One aspartate stands out on this DUF465 domain-containing protein from Vibrio: the starting antibody Fv meets it with hydrogen bonds, a salt bridge and an aromatic ring. It sits just past a loop joining two helices, whose largely nonpolar faces meet the heavy chain.

Target: MSGLEQTNYSKLSNRLDEIHKEFEKNMTNPDVDIVAPLLSETLDIDKTLRERINQVEQLRKQLLENNNNET

Starting Fv: VH: QVQLVQSGAEVKKPGASVKVSCKASGYDFDAYMISWVRQAPGQGIEWMGWIFVYLGYTNYAQKVQGRVTMTTDRSTSTAYMDLRSLRSDDTAVYYCARTNLLVTKGKPPDGPFSVWGQGTTVTVSS VL: DVVMTQSPLSLPVTLGQPASISCRSSQSVLNSFGNYLLNWFQQRPGQSPRRLIYKASNRSSGVPDRFSGSGSGTDFTLKISRVEAEDVGFYYCMQDLHSPYTFGGGTKVEIK

Folding the sequences together gives this model.
């Protein structure tokens, strides 16, 4: 994994931590205009991270498959 | 079709507990907040609390704090409301309702309680 | 708690005529984004509530355009421009800015 890719994961992970802290601040008196964007951003980040994991796993499977076929 | 389907009517004695289910279909269950309200016979509507499905955070009305637990089962897309230490004044129709928290491009966040369950009658009597 | 006061409590109306329901909040329901978190619900006899209006004036999808919401400050109004038979039932305002979320006491609309 490149240093740039690790930097992107770190930024997204840090952003999730910030959002979770914002949720904690707002859980006693939630405002839909505060909470909805926070939740939407959380779901987008989680989808992005999940898609990156799936892409890496798919590439790993392709590399393993190619090595087996080349023997 | 977006639907919230609740469990059937319950008759309980004072001191017992009741667990009402609310099964969601036709939408991404994780993208919503589920609220629970109740309506006593011939009375208005009282909010009990909500749960953020994705993160599991809850907020309960102070009047029922300590007696209520709201949970979800994401594998079955079902929300639950467990009310303990029942009293006769807990007799009501209990509703689940969803709040859409998704932000659509070019539209502001929606409002609360866009879809409601059919209601679950809970009767608490000696 | 924010008290939501509705008037009238009972509203007999003539078919085809306009109807108006008032809701007053004991505190501001204006959030920091400039939105009034004030909502209107209809409950027909024997049915679950359904949302008509959110954020004071936004009509929910599938709600007929004879329903409109307005208001500012602490005073809000639901209007039905021409009452139809299916509009019979209870109407509730509700605020979702301050916990606990609170509903008005309801207004019964009936055909006279």
């Amino acid at each position: 994994m490149s240093g740039l890719e690790q930097t992107n994961y770190s930024k997204l992970s840090n952003r999730l931590d910030e959002i979770h802290k914002e949720f904690e601040k707002n859980m006693t008196n939630p405002d839909v205009d505060i909470v909805a964007p926070l939740l939407s951003e959380t779901l987008d980040i989680d989808k992005t991270l999940r898609e990156r994991i799936n892409q890496v796993e798919q590439l790993r499977k392709q590399l393993l498959e190619n090595n087996n076929n080349e023997t | 079709q977006v639907q919230l389907v609740q469990s059937g009517a319950e008759v309980k004695k004072p001191g017992a507990s009741v667990k009402v289910s609310c099964k969601a279909s036709g939408y991404d269950f994780d993208a919503y907040m589920i609220s629970w309200v109740r309506q006593a016979p011939g009375q208005g509507i009282e909010w009990m609390g909500w749960i953020f499905v994705y993160l599991g955070y809850t907020n309960y009305a102070q009047k029922v704090q300590g007696r209520v637990t709201m949970t979800t089962d994401r594998s079955t897309s079902t929300a639950y409301m467990d009310l303990r230490s029942l009293r006769s004044d807990d007799t009501a129709v209990y509703y689940c309702a969803r709040t859409n928290l998704l932000v659509t491009k070019g539209k502001p966040p929606d409002g609360p309680f866009s879809v409601w369950g059919q209601g679950t009658t809970v009767t608490v009597s000696s | 708690d924010v008290v939501m006061t509705q008037s009238p409590l009972s509203l007999p109306v003539t078919l085809g005529q306009p109807a108006s329901i008032s809701c007053r909040s004991s505190q501001s329901v204006l959030n920091s984004f400039g939105n009034y978190l004030l909502n209107w619900f209809q409950q027909r006899p024997g049915q679950s509530p359904r949302r008509l209006i959110y954020k004071a004036s936004n009509r929910s999808s599938g709600v007929p355009d004879r329903f409109s919401g307005s208001g500012s400050g602490t005073d809000f109004t639901l209007k039905i421009s021409r009452v139809e038979a299916e509009d019979v039932g209870f109407y509730y305002c509700m605020q979702d800015l301050h916990s606990p979320y609170t509903f008005g006491g309801g207004t019964k609309v009936e055909i006279k």

That aspartate is D33. Antibody residues are marked heavy or light, unmarked residues are the target's, and numbering is sequential along each chain. Every structure and outcome here is computed, and none is measured. Each mutant is built on and compared with the template, the best design so far.

## Heavy L102I, light N35W/L97I

Light N35 in CDR-L1 hydrogen-bonds to D33, light L97 in CDR-L3 rests against D31, and heavy L102 in CDR-H3 grazes S40 and L43. What happens when the asparagine becomes tryptophan and both leucines become isoleucine?

Prediction: Computed affinity falls sharply, and no reliable complex emerges. A bulky indole may disrupt the polar contacts around D33, though any of the three mutations could contribute.

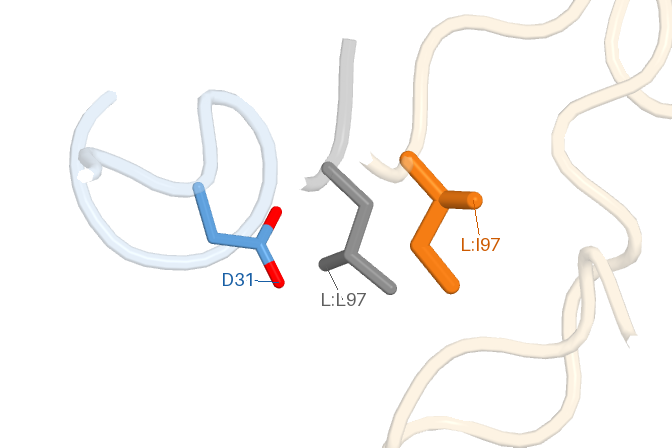
Light L97I beside D31, with the old side chain gray, the new one orange and the target blue. Each close-up shows one of several predicted models, with close polar atoms joined by dashes; a bond that most other predictions lack is treated as absent in the text.

## Heavy P109E, light D96Y

Heavy P109 in CDR-H3 lies against A36 and P37, while light D96 in CDR-L3 brushes P30 and V32. How do glutamate and tyrosine fare in their places?

Prediction: Expected affinity falls. The binding mode is uncertain, but a charged glutamate plausibly suits that nonpolar patch less well than proline does.

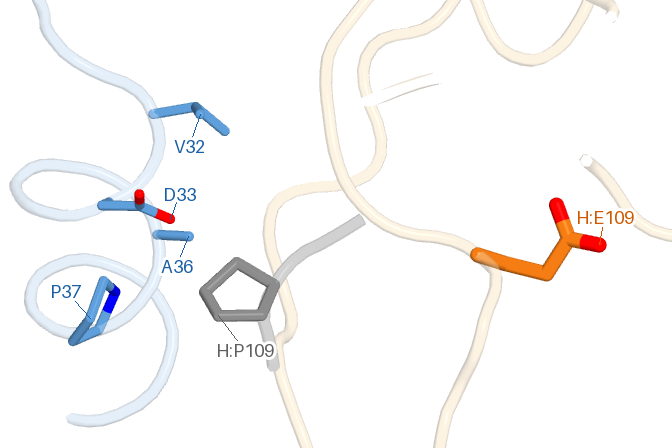
Heavy P109E, overlaid on the template's pose, with V32, D33, A36 and P37.

## Heavy L102Y, light S99T

Heavy L102 only skims the second helix, and light S99 in CDR-L3 touches N29 and bonds to it through its own backbone. What do tyrosine and threonine do here?

Prediction: Modelled affinity rises, and this mutant becomes the template. Heavy Y102 lies against S40 and hydrogen-bonds to D44, while light T99 keeps the backbone bond to N29 and adds a bond to the T28 backbone. These gains seem to outweigh the loss of heavy V103's packing against S40 and light Y101's bond to the P30 backbone, although neither mutation can claim sole credit.

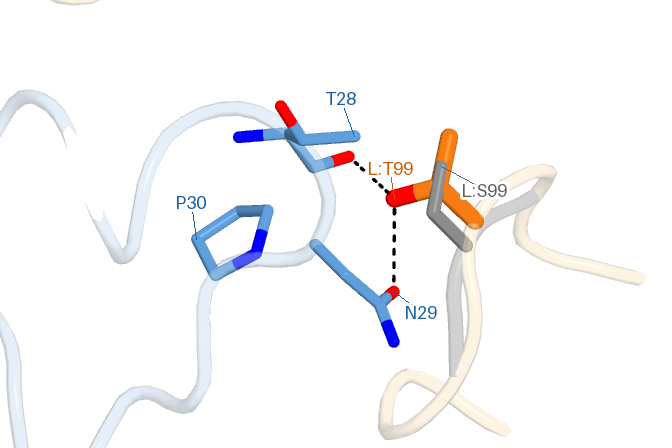
Light S99T with T28, N29 and P30.

## Heavy L55I/Y57F, light L97D

In CDR-H2, heavy L55 touches H20 and F23, and heavy Y57 touches M27. Light L97 now bonds to N29 through its backbone. What comes of reshaping the first, removing the second's hydroxyl and charging the third?

Prediction: The result is a fall in predicted affinity. Heavy I55 keeps F23 but loses H20, heavy F57 still meets M27, and heavy F52 loses L39. Light D97 retains the backbone bond but sits near D31, so repulsion between acids may compound the thinner packing.

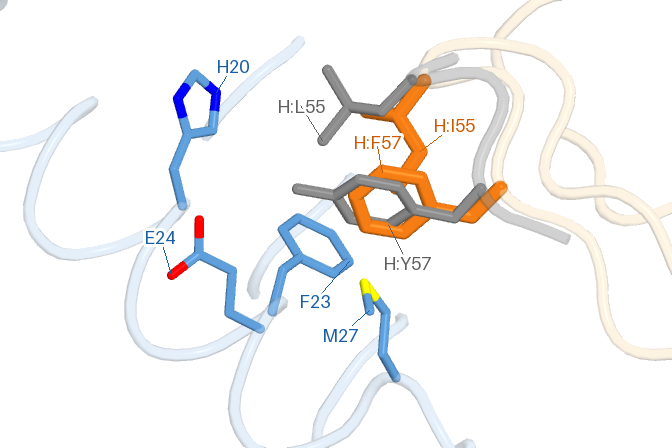
Heavy L55I/Y57F with H20, F23, E24 and M27.

## Heavy D30N, light N31L/L97Y

Light N31 in CDR-L1 hydrogen-bonds to both D31 and D33, light L97 bonds to N29, and heavy D30 in CDR-H1 scarcely reaches L39 and L43. How does the interface take these replacements?

Prediction: Expected affinity falls steeply, with no dependable pose. Leucine's side chain cannot donate hydrogen bonds to the two aspartates, a likely cost that cannot be separated from the other mutations.

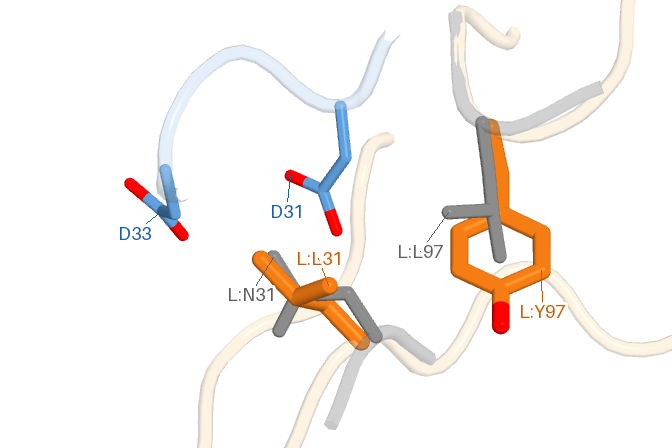
Light N31L/L97Y, overlaid on the template's pose, with D31 and D33.

## Heavy F52L/P109T, light N35S

Heavy F52 in CDR-H2 nestles among F23, M27, V35 and L39, heavy P109 meets V32 and A36, and light N35 bonds to D33. What follows from leucine, threonine and serine at these positions?

Prediction: There is a large fall in computed affinity, and the complex cannot be placed with confidence. Leucine may underfill the ring's hydrophobic seat, and serine may be too short to reach D33.

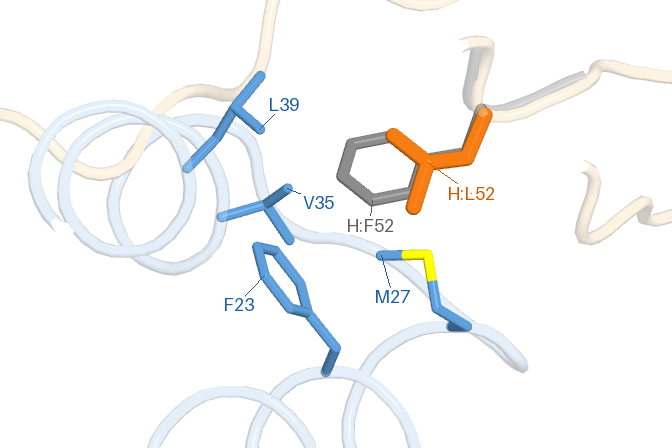
Heavy F52L, overlaid on the template's pose, with F23, M27, V35 and L39.

## Heavy Y54N

Heavy Y54 in CDR-H2 lies along L39, T42 and L43 on the second helix. What if an amide replaces its ring?

Prediction: This mutation alone makes predicted affinity fall sharply. No trustworthy pose remains to inspect, but asparagine is probably too small and polar to cover the two leucines.

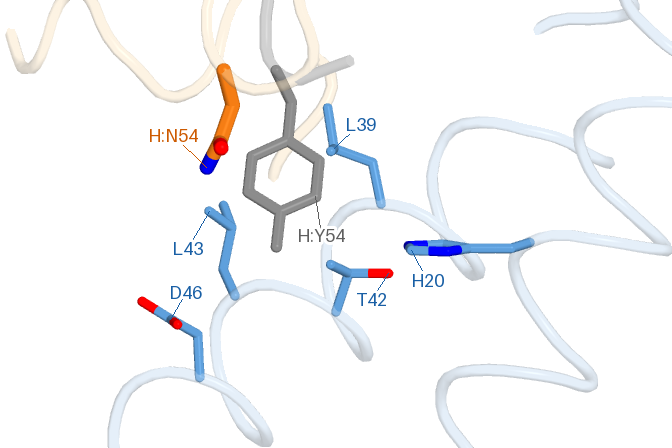
Heavy Y54N with H20, L39, T42, L43 and D46.

## Heavy L55Y

Next door, heavy L55 leans on H20 and F23 of the first helix. How does tyrosine compare?

Prediction: Modelled affinity rises sharply, giving a new template. Heavy Y55 touches the same two residues, and its flat ring may fit their rings better. Its neighbors also adjust: heavy Y57 gains a hydrogen bond to E24, heavy Y102 settles against D44, and heavy F52 trades L39 for P30, while heavy N59 loses a bond to the T28 backbone.

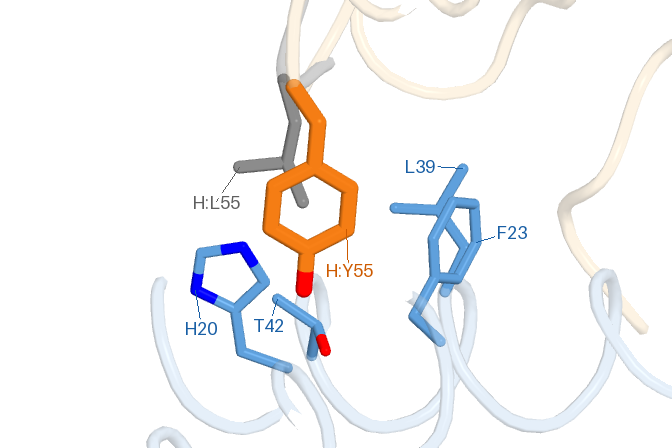
Heavy L55Y with H20, F23, L39 and T42.

## Heavy Y57E/L101F, light F33L

Heavy Y57 now bonds to H20 and E24 and covers F23 and M27. Heavy L101 in CDR-H3 sits on A36 and L39, and light F33 in CDR-L1 on D33 and I34. What does changing all three do?

Prediction: Computed affinity falls far below the template's. Heavy E57 keeps only M27, light L33 loses I34, and heavy F52 loses M27 and P30. Heavy F101 adds V32 and V35, so touching more residues at one position is no guarantee. Replacing a hydrogen-bonding ring with an acid near E24 is one likely liability.

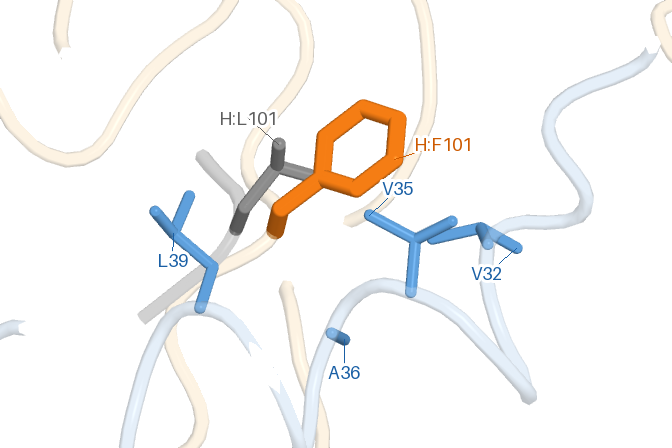
Heavy L101F with V32, V35, A36 and L39.

## Heavy L101I

Heavy L101 contacts A36 and L39. Does the target distinguish leucine from its isomer?

Prediction: It appears to, since expected affinity falls steeply and the pose becomes uncertain. Size and hydrophobicity hardly change, which points to shape: isoleucine branches closer to the backbone and may sit poorly against the helix.

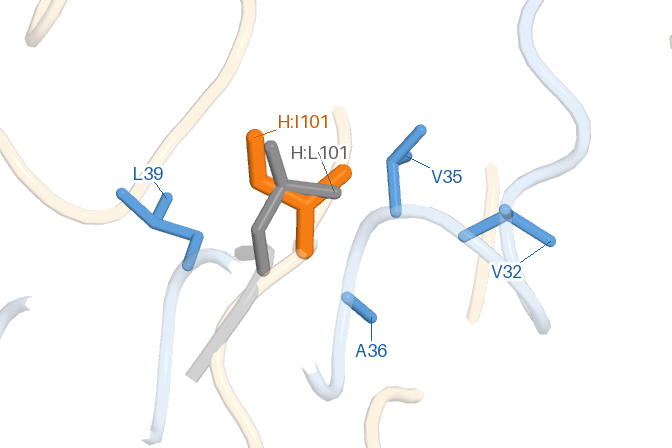
Heavy L101I with V32, V35, A36 and L39.

## Heavy Y55M

Heavy Y55 rests against H20 and F23. What happens with a flexible methionine there?

Prediction: Modelled affinity falls. Heavy M55 keeps F23 and reaches T42 but lets go of H20, while heavy F52 loses P30 and heavy V103 loses P37. A rigid ring seems better able to span H20 and F23 together.

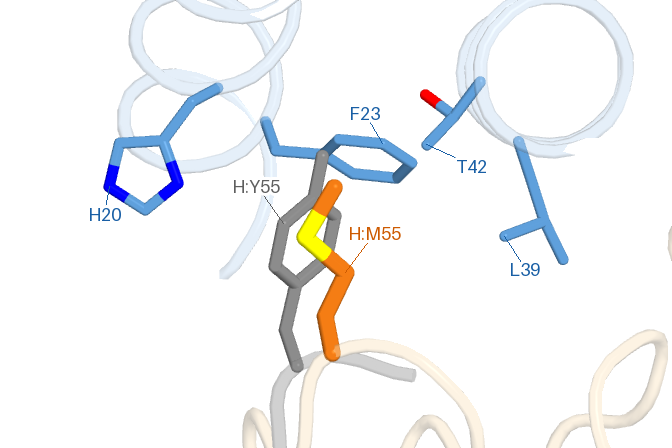
Heavy Y55M with H20, F23, L39 and T42.

## Heavy Y32Q/P108E, light H98Y

Heavy Y32 in CDR-H1 and heavy P108 in CDR-H3 make no lasting target contact, and light H98 in CDR-L3 just brushes N29. What effect do mutations at this rim have?

Prediction: Computed affinity rises, and all three mutations enter the template. Light Y98 presses against N29, although light T99 gives up a hydrogen bond to that residue. Heavy Q32 and heavy E108 still make no steady contact. The new packing is the most visible explanation, but indirect effects on loop shape remain possible.

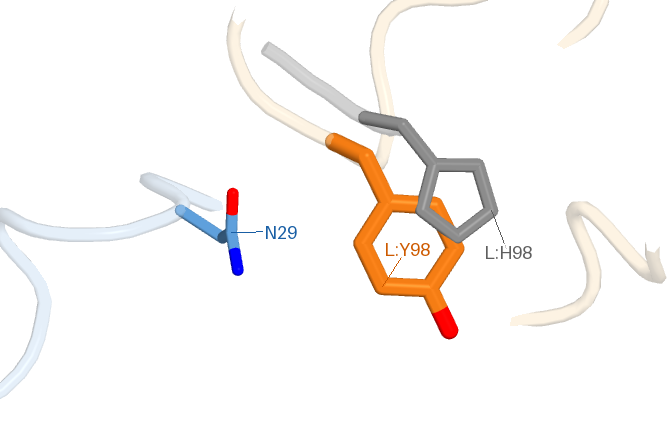
Light H98Y with N29.

## Heavy Y55F/P109L/D110Y

In this template, heavy Y55 touches H20 and F23 and also hydrogen-bonds to T42. Heavy P109 covers V32, A36 and P37, and heavy D110 grazes V32. What results from removing the hydroxyl while altering CDR-H3?

Prediction: Together they make expected affinity fall. Heavy F55 keeps both ring contacts but cannot bond to T42. Heavy L109 loses steady contact with the target, while heavy Y110 picks up A36. The missing hydroxyl, the missing proline or both could be responsible.

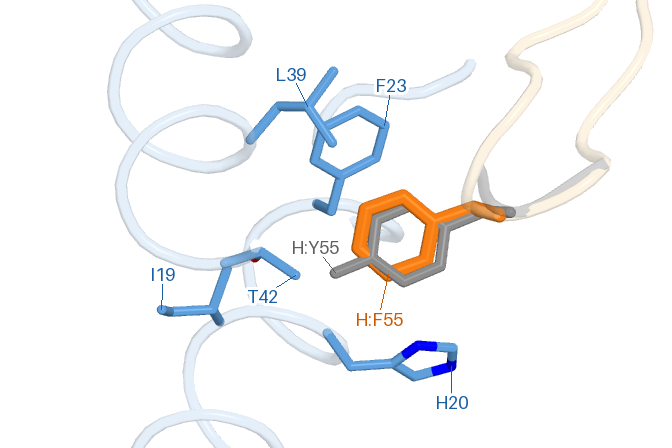
Heavy Y55F with I19, H20, F23, L39 and T42.

## Heavy Y55V

Heavy Y55 links H20 and F23 on one helix to T42 on the other. How does valine serve?

Prediction: Affinity is predicted to fall. Heavy V55 touches only F23, and a new contact between heavy F52 and V35 does not appear to compensate. Valine is probably too short to bridge the helices.

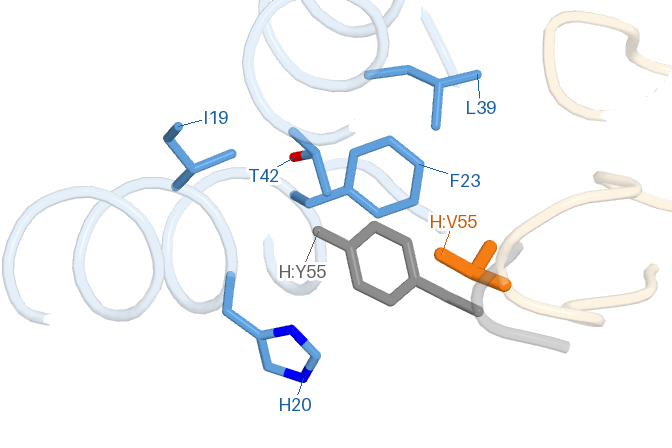
Heavy Y55V with I19, H20, F23, L39 and T42.

## Heavy L101R

Heavy L101 lies on A36 and L39, with its backbone now bonded to S40. What does arginine bring?

Prediction: It brings a large fall in modelled affinity. Heavy R101 touches V32, A36 and L39 but lacks the S40 bond, and heavy P109 loses P37. Placing a charge on this nonpolar patch is probably costly, and heavy R74 also ends up near the target's like-charged R50.

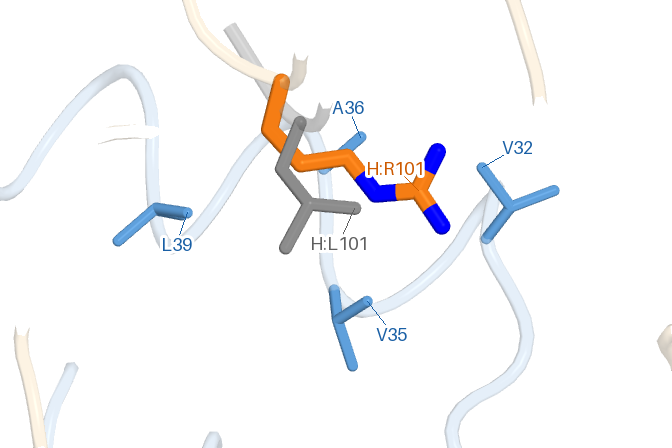
Heavy L101R with V32, V35, A36 and L39.

## Heavy F52M/Y102N, light N31H

Heavy F52 meets F23, M27 and P30, heavy Y102 touches S40 and bonds to D44, and light N31 bonds to D31 and D33. How do methionine, asparagine and histidine compare?

Prediction: Computed affinity falls sharply. Heavy M52 touches only M27 and V35, heavy N102 merely skims S40, and light H31 bonds to D31 but no longer to D33. Heavy W50 also loses M27, and heavy Y57 its bonds to H20 and E24, so the cost is probably spread across the interface.

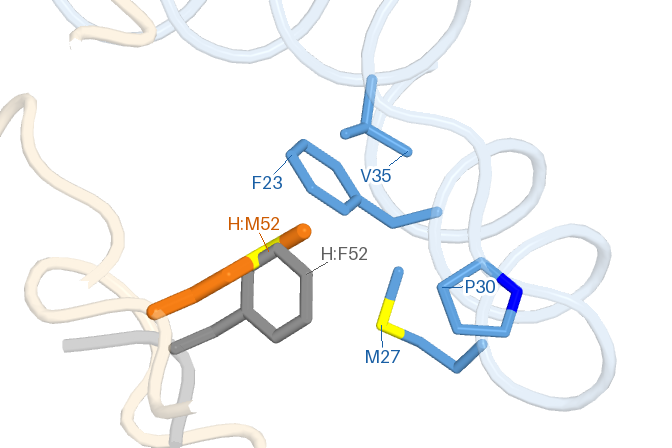
Heavy F52M with F23, M27, P30 and V35.

## What the target wants

The best design is the last template, which carries heavy Y32Q/L55Y/L102Y/P108E and light H98Y/S99T. Its predicted affinity is far above the starting Fv's, and its interface is modelled with confidence.

Final Fv: VH: QVQLVQSGAEVKKPGASVKVSCKASGYDFDAQMISWVRQAPGQGIEWMGWIFVYYGYTNYAQKVQGRVTMTTDRSTSTAYMDLRSLRSDDTAVYYCARTNLYVTKGKEPDGPFSVWGQGTTVTVSS VL: DVVMTQSPLSLPVTLGQPASISCRSSQSVLNSFGNYLLNWFQQRPGQSPRRLIYKASNRSSGVPDRFSGSGSGTDFTLKISRVEAEDVGFYYCMQDLYTPYTFGGGTKVEIK

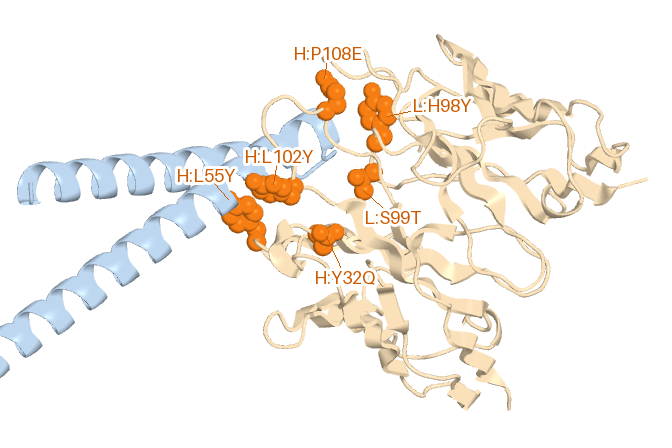
The final complex, with the target pale blue, the binder pale orange and side chains that differ from the start as orange spheres.

The predictions favor an aromatic CDR-H2 against the helices. Heavy W50, heavy F52 and heavy Y57 surround M27, heavy Y54 covers L39 and L43, and heavy Y55 spans H20, F23 and T42. Single mutations give the firmest evidence, supporting tyrosine at heavy 54 and 55 and, in CDR-H3, leucine at heavy 101 against A36 and L39.

Combined mutations more tentatively favor tyrosine at heavy 102 to reach D44, proline at heavy 109, and light Y98 and light T99 along the target's loop. Around D33, the favored design keeps the hydrogen-bond donors light N31 and light N35, the ring of light F33 and the positive charge of light K55.

The predictions argue against shrinking the CDR-H2 rings and against early branching or charge at heavy 101. Less certainly, they also disfavor acids beside E24 or D31, and replacing the asparagines that hold D33.